# Mutating a minibinder against a DUF427 protein

The target is a bacterial DUF427 domain-containing protein.

Target sequence: MKAIFNGSLLAESDDIVYVDGNPYFPREAMQIQYFRDSRHTSVCGWKGKARYWDLIVDDQIITNVAWSYETPKPDAEAIRYRFAFYSGKGVDVS

Starting binder sequence: GINLEFRVFDDELTVEDVADAIERYFEERGLNVDFHVVPLSEDEFAALIRVGGRAYVIIIRKEGDIARVVEERELASEEEVREEHRRLQQ

Backbone model:
Amino acid sequence: MKAIFNGSLLAESDDIVYVDGNPYFPREAMQIQYFRDSRHTSVCGWKGKARYWDLIVDDQIITNVAWSYETPKPDAEAIRYRFAFYSGKGVDVS
Amino acid sequence: GINLEFRVFDDELTVEDVADAIERYFEERGLNVDFHVVPLSEDEFAALIRVGGRAYVIIIRKEGDIARVVEERELASEEEVREEHRRLQQ
């Protein structure tokens, strides 16, 4: 599976975990140079606290394009440190 | 309805505070809840709540030292629930 923004490969892996219909990429598959930490957060009652990441590619900044659970609750251990992408912000996940 | 109300002891209400309050509210009533909470502003939070086979979107607002539900809407279908879930996961 690949995550691509405007021709740039953001992540690629065959090791995908699906939760709530979202594919989660392993941390090692991410092109970390394209991402910076966001101040945005959310809480899922069974997954825990999500932190968010902005995408920086060329001269473009896309806010809160991806999220990760770094301290997931027990039932969400399988997605610890993995990344999912918001589909409505120009990232093609296929 | 969901009559969540709680005292805010700090100047800032966090998404974790709201999540803890939601958990306590349903735990006290013996109900299993699934939820997602997202900040809308410093003083407002949206929550998608699944409980008792039903789903709701609520808005929680901090007004002084009290936080309370100020809006509640029941969602009518799984399609509507999936759309709201996607919107809140940004």
């Amino acid at each position: 599976m690949k995550a691509i923004f405007n021709g740039s490969l953001l992540a690629e892996s065959d090791d995908i975990v699906y939760v709530d219909g979202n594919p989660y990429f392993p941390r090692e598959a991410m092109q970390i140079q394209y991402f910076r930490d966001s101040r945005h957060t959310s809480v899922c009652g069974w997954k825990g606290k999500a932190r968010y990441w902005d995408l920086i590619v060329d001269d473009q900044i896309i806010t809160n394009v991806a999220w990760s659970y770094e301290t997931p609750k027990p039932d969400a251990e399988a997605i610890r440190y993995r990344f999912a992408f918001y589909s409505g912000k120009g990232v093609d996940v296929s | 309805g969901i009559n969540l109300e709680f005292r805010v002891f700090d100047d800032e209400l966090t998404v974790e505070d709201v999540a803890d309050a939601i958990e306590r509210y349903f735990e006290e009533r013996g109900l299993n809840v699934d939820f997602h909470v997202v900040p809308l502003s410093e003083d407002e939070f949206a929550a998608l709540i699944r409980v008792g086979g039903r789903a709701y979107v609520i808005i929680i607002r901090k007004e002084g030292d009290i936080a309370r539900v100020v809006e509640e809407r029941e969602l009518a279908s799984e399609e509507e629930v999936r759309e709201e879930h996607r919107r809140l996961q940004q």

All structures and binding outcomes here are computed predictions, not assay measurements.

## Mutant 1

Binder Val37, in strand 2, forms a backbone hydrogen bond with target Val43, while Glu72, in strand 5, has no steady contact. Would you expect Val37→Ala + Glu72→Val to help engagement?

Result: No, predicted engagement seems unaffected, and the starting design remains the baseline. Ala37 keeps the hydrogen bond, which needs no particular side chain.

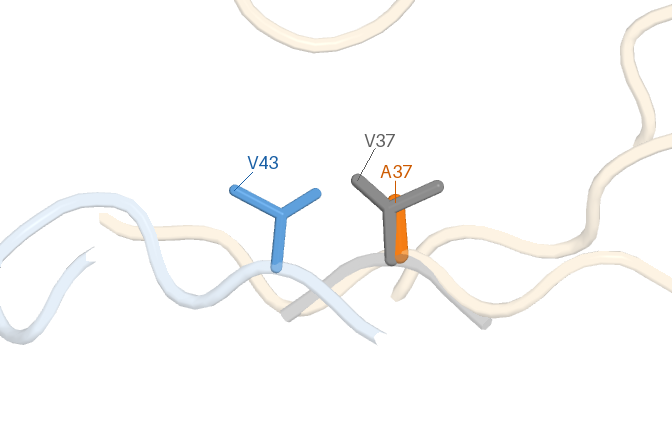
Val37→Ala beside target Val43, with the old side chain gray, the new one orange and target residues blue. The close-ups each come from a single predicted structure, whose polar contacts are dashed; the description keeps to bonds found in a majority of the models.

## Mutant 2

In binder helix 1, Val15 rests against target Ser42 and Val43, and Glu23 pairs with target Lys73. True or false: Val15→Met + Glu23→Ser would favor binding.

Result: False; it is predicted to disfavor binding. No reliable binding arrangement emerges, so neither mutation can be singled out.

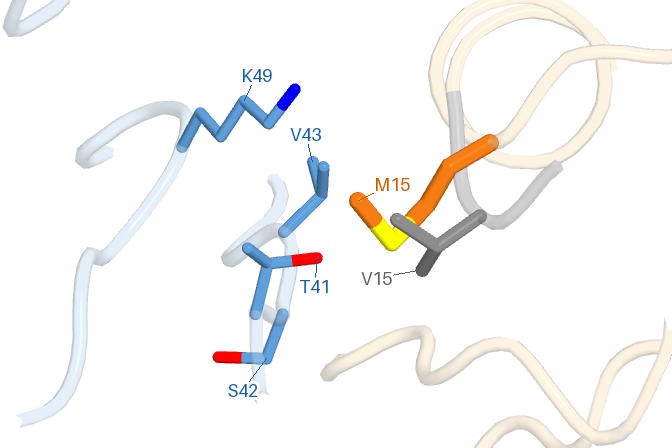
Val15→Met with target Thr41, Ser42, Val43 and Lys49.

## Mutant 3

In strand 2, Phe35 lies against target Gly45 and hydrogen-bonds to it through the backbone, while Val38 grazes target His40 and Ser42. True or false: Phe35→Val + Val38→Ile strengthens binding.

Result: False; predicted binding gets much weaker. The complex cannot be modelled confidently, though losing the ring over the glycine is a plausible cause.

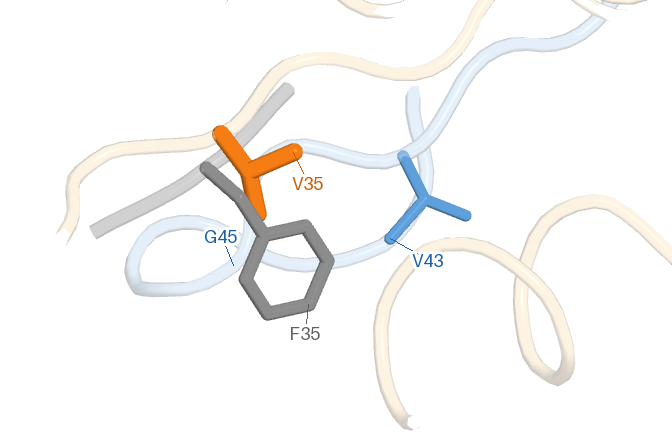
Phe35→Val with target Val43 and Gly45.

## Mutant 4

Glu23 forms a salt bridge with target Lys73, and Leu88, in the binder's tail, brushes target Tyr52. Does Glu23→Asp + Leu88→Phe retain less affinity than the baseline?

Result: No, it is predicted to hold more, and becomes the baseline. Asp23 hardly reaches Lys73 and Phe88 has no steady contact, but binder Gln89 gains hydrogen bonds to target Asn22 and Ser87 and packing on Tyr86. The benefit may come from a repositioned tail.

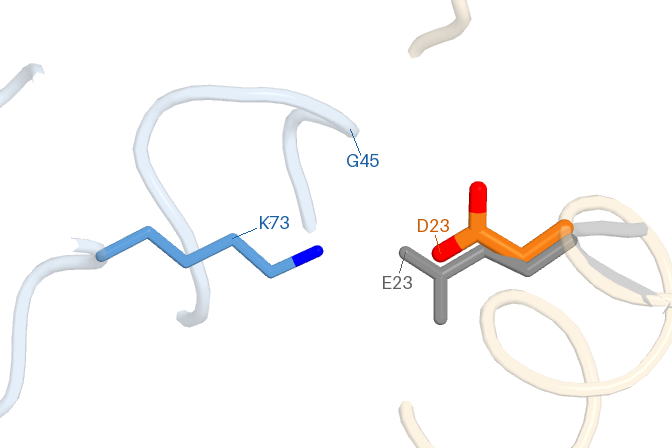
Glu23→Asp with target Gly45 and Lys73.

## Mutant 5

Binder Phe88 makes no lasting contact with the target. Could Phe88→Met weaken the interaction?

Result: Yes, the prediction is weaker binding. Met88 only skims target Tyr52, and Gln89 loses its links to target Asn22, Trp67 and Ser87. The ring may help indirectly by positioning its neighbor.

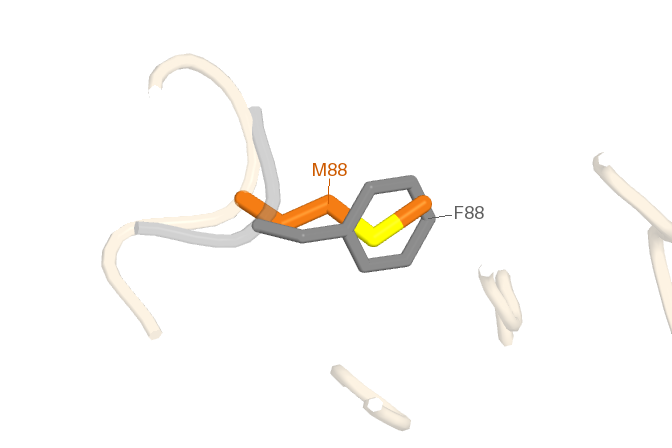
Phe88→Met, with no target residue close enough to draw.

## Mutant 6

Val37 pairs with the target Val43 backbone, and terminal Gln90 hydrogen-bonds to target Ser42, Val43, Cys44 and Lys47. Would you expect Val37→Met + Gln90→Val to help engagement?

Result: No, it should hinder predicted engagement. Met37 adds packing on Val43 and Val90 meets target Trp67, but position 90's hydrogen bonds vanish and Gln89 loses target Asn22 and Trp67. The tail's losses probably outweigh the new packing.

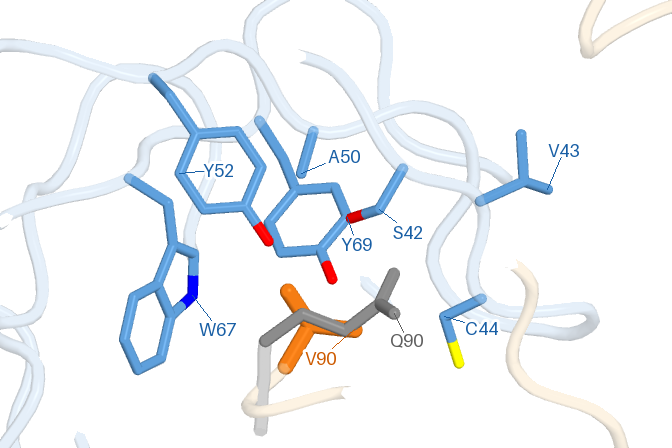
Gln90→Val with target residues including Ser42, Val43, Cys44 and Trp67.

## Mutant 7

Val15 sits against target Thr41, Ser42 and Val43, and neighboring Glu16 forms a salt bridge with target Lys49. True or false: Val15→Ile + Glu16→Tyr would favor binding.

Result: False; modelled binding suffers. Ile15 keeps the same partners, while Tyr16 touches Lys49 without complementing its charge. The missing salt bridge is the likelier cause.

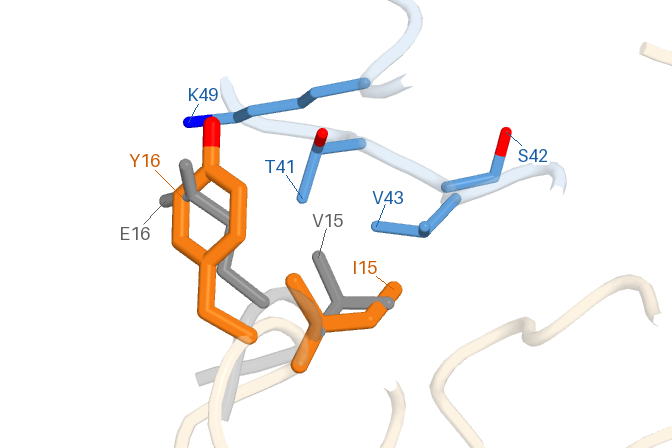
Val15→Ile + Glu16→Tyr with target Thr41, Ser42, Val43 and Lys49.

## Mutant 8

His36, in strand 2, leans on target Cys44, and Gln90 hydrogen-bonds to target Ser42, Val43, Cys44 and Lys47. True or false: His36→Lys + Gln90→Tyr strengthens binding.

Result: True, predicted binding improves, making this the baseline. Lys36 keeps Cys44 and adds a salt bridge with target Asp20, despite lying near positive Lys47. Tyr90 packs against target Ser42 and Trp67, its backbone bonding to Lys47 and Tyr69. Either mutation, or both, could be responsible.

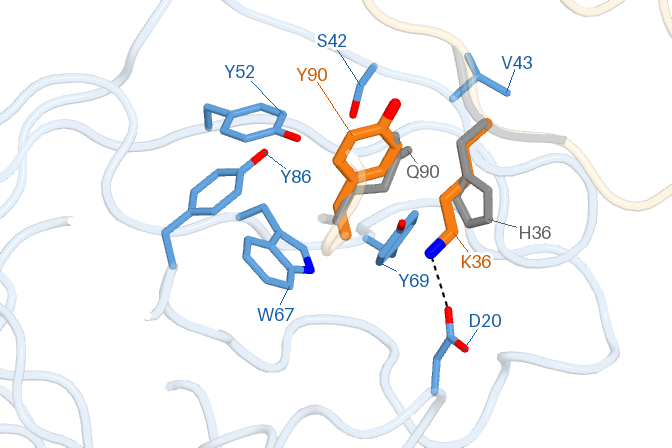
His36→Lys + Gln90→Tyr with target residues including Asp20, Ser42, Trp67 and Tyr69.

## Mutant 9

Lys36 pairs with target Asp20. Gln89 hydrogen-bonds to target Asn22, Phe85 and Ser87 and touches Trp67 and Tyr86. Does Lys36→His + Gln89→Leu retain less affinity than the baseline?

Result: Yes, far less is predicted. His36 contacts only target Cys44, and Leu89 only Tyr86. Losing both the salt bridge and the hydrogen-bond network probably explains the drop.

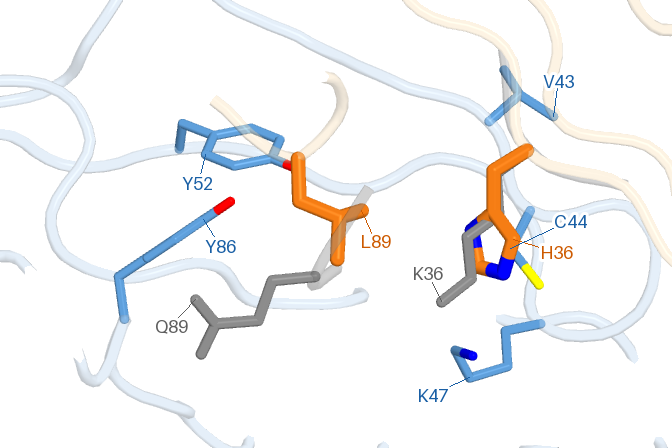
Lys36→His + Gln89→Leu near target Cys44, Lys47 and Tyr86, with the old binder laid onto the new pose.

## Mutant 10

Binder Glu72 has no steady partner on the target. Could Glu72→Val alone weaken the interaction?

Result: Unlikely; predicted binding stays similar, and the baseline stands. Val72 also makes no steady contact, suggesting this position matters little to the interface.

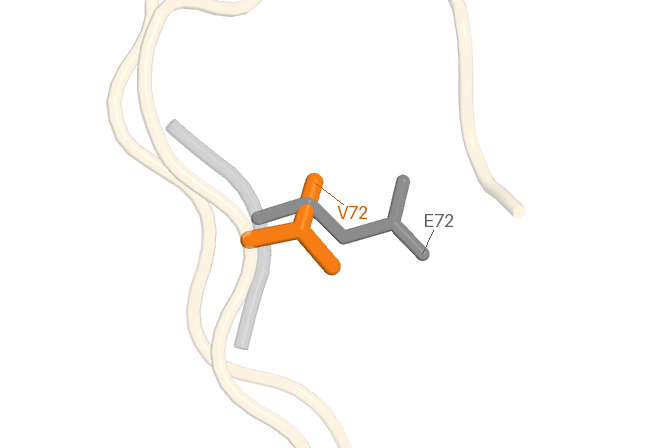
Glu72→Val, with no target residue near enough to show.

## Mutant 11

Pro39, in strand 2, rests on target His40. Would you expect Pro39→Asp to help engagement?

Result: No, it is predicted to hinder engagement. Asp39 only grazes target His40 and Thr41, so proline's rigid, nonpolar ring seems the better fit.

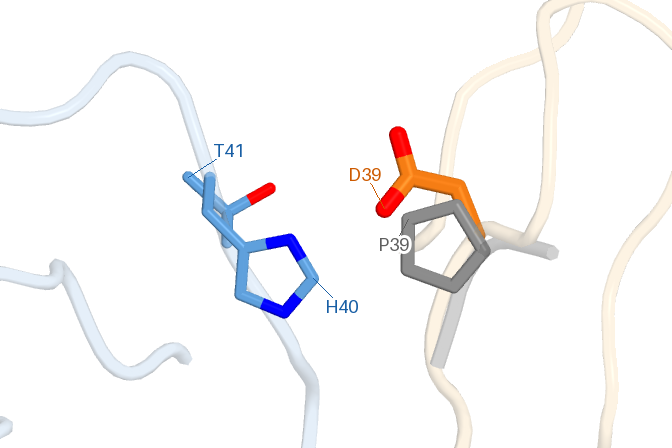
Pro39→Asp with target His40 and Thr41.

## Mutant 12

Lys36 bridges to target Asp20, while Arg86, in binder helix 2, brushes target Tyr86. True or false: Lys36→Asn + Arg86→Phe would favor binding.

Result: False; predicted binding falls sharply. Phe86 reaches target Gly88, but neutral Asn36 loses the salt bridge, and backbone bonds from binder Arg87 and Gln89 to target Tyr86 and Asn22, respectively, disappear. The lost charge is again a suspect.

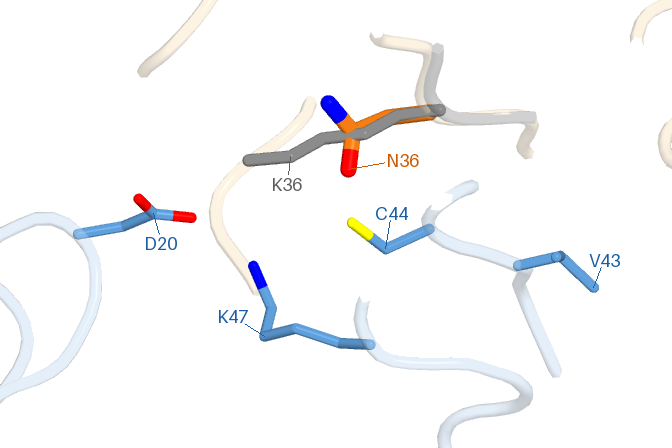
Lys36→Asn with target Asp20, Val43, Cys44 and Lys47.

## Mutant 13

Ala19, in helix 1, touches target Val43, and the backbone of Arg87, in helix 2, bonds to target Tyr86. True or false: Ala19→Ser + Arg87→Tyr strengthens binding.

Result: False; predicted binding is essentially unchanged, so neither is kept. Both contacts survive, probably because serine is small and the bond at 87 uses only backbone.

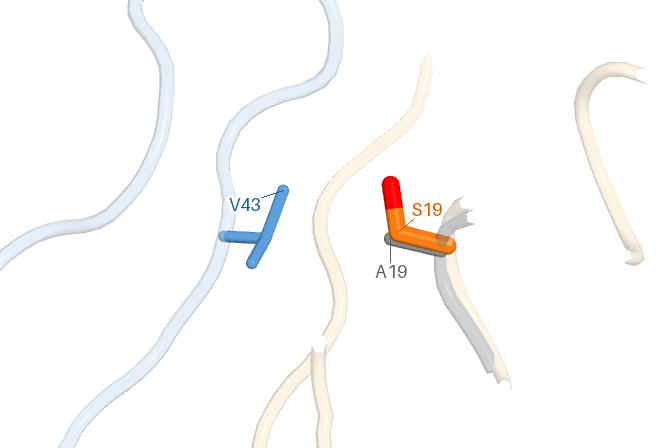
Ala19→Ser with target Val43.

## Mutant 14

Lys36 lies against target Cys44, between oppositely charged Asp20 and Lys47. Does Lys36→Phe retain less affinity than the baseline?

Result: Yes, predicted affinity is much lower. Phe36 packs on target Ser42 and Cys44 but cannot pair with Asp20, and binder Pro39, Arg87 and Gln89 lose contacts. This single mutation shows lysine's importance, most likely through its charge.

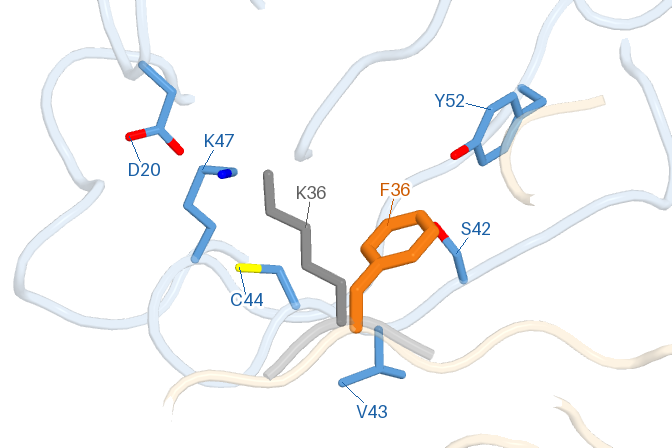
Lys36→Phe with target residues including Asp20, Ser42, Cys44 and Lys47.

## Mutant 15

Val15 nestles against target Thr41, Ser42 and Val43, and Lys36 pairs with target Asp20. Could Val15→Tyr + Lys36→Phe weaken the interaction?

Result: Yes, a large loss is predicted, with no trustworthy docked structure. Phe36 is damaging alone, and bulky Tyr15 may add crowding.

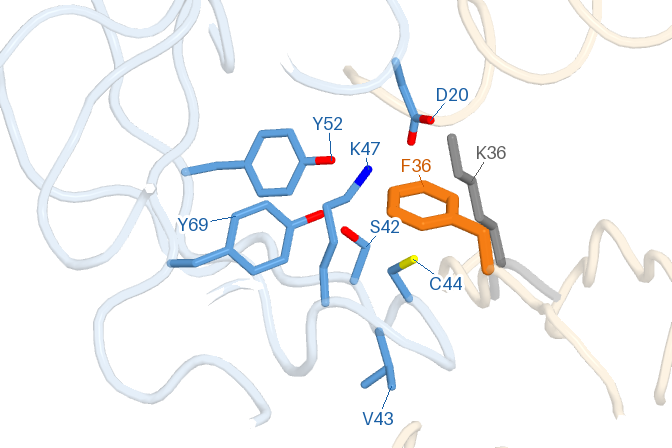
Lys36→Phe with target residues including Asp20, Cys44, Tyr52 and Tyr69.

## Mutant 16

Phe35 covers target Gly45 and shares a backbone hydrogen bond with it. Would you expect Phe35→Asn to help engagement?

Result: No, predicted engagement is much poorer. Asn35 keeps the backbone bond but loses the packing. Glycine leaves exposed backbone that a broad ring probably covers better than a small side chain.

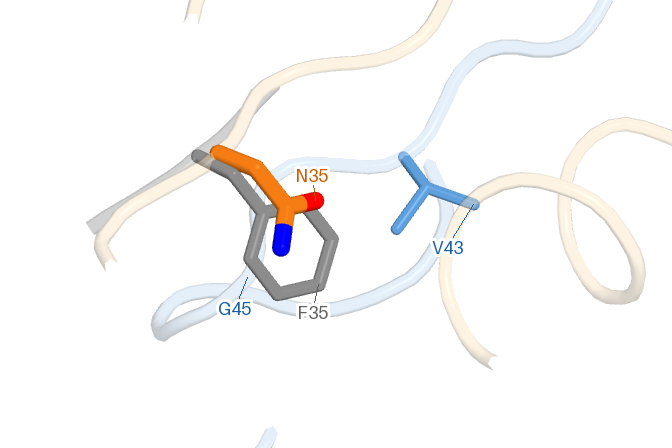
Phe35→Asn with target Val43 and Gly45.

## Mutant 17

Val38, in strand 2, packs against target Ser42. True or false: Val38→Thr would favor binding.

Result: True, predicted binding improves, and this becomes the baseline. Threonine keeps valine's branched shape and adds a hydroxyl. Its new hydrogen bond to target His40 likely explains the gain.

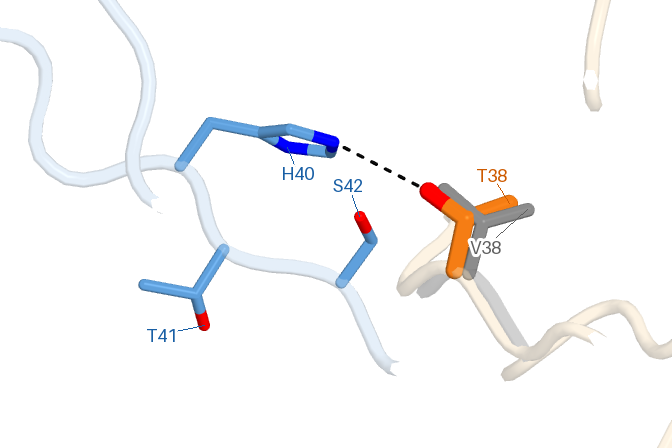
Val38→Thr with target His40, Thr41 and Ser42.

## What the predictions favor

The best design is mutant 17, carrying Glu23→Asp + His36→Lys + Val38→Thr + Leu88→Phe + Gln90→Tyr. It is predicted to bind far better than the start, with a confidently modelled interface.

Final binder sequence: GINLEFRVFDDELTVEDVADAIDRYFEERGLNVDFKVTPLSEDEFAALIRVGGRAYVIIIRKEGDIARVVEERELASEEEVREEHRRFQY

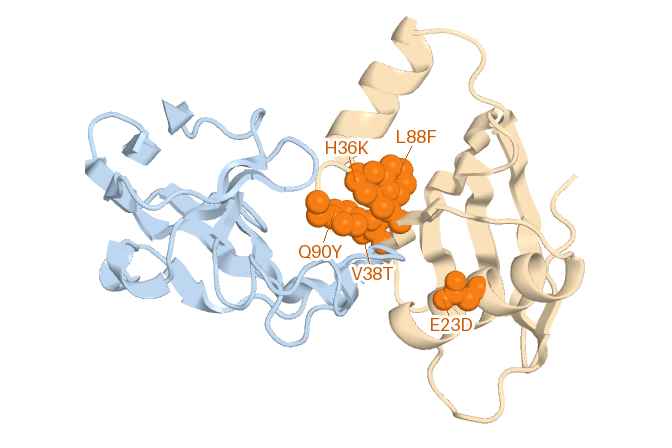
The final complex, with the target pale blue, the binder pale orange and side chains differing from the start as orange spheres.

The predictions favor a binder strand that hydrogen-bonds to the backbone of target Val43 and Gly45. Along it, they favor an aromatic ring at 35 over target Gly45, a positive lysine at 36 for Asp20, and threonine at 38 and proline at 39 against His40.

In helix 1, the favored pattern is a compact hydrophobic residue at 15 against target Thr41 to Val43, and an acid at 16 for Lys49. In the tail, it is phenylalanine at 88, a hydrogen-bonding glutamine at 89 for target Asn22 and the backbone near Tyr86, and tyrosine at 90 against Trp67, though the evidence for 15, 16, 89 and 90 comes from paired mutations.

Binder positions 19, 72 and 87 appear tolerant of the substitutions tried. The changes to avoid are removing the ring at 35 or 88, neutralizing 36, placing aspartate at 39 and, less certainly, trading the polar contacts at 16 or 89 for packing alone.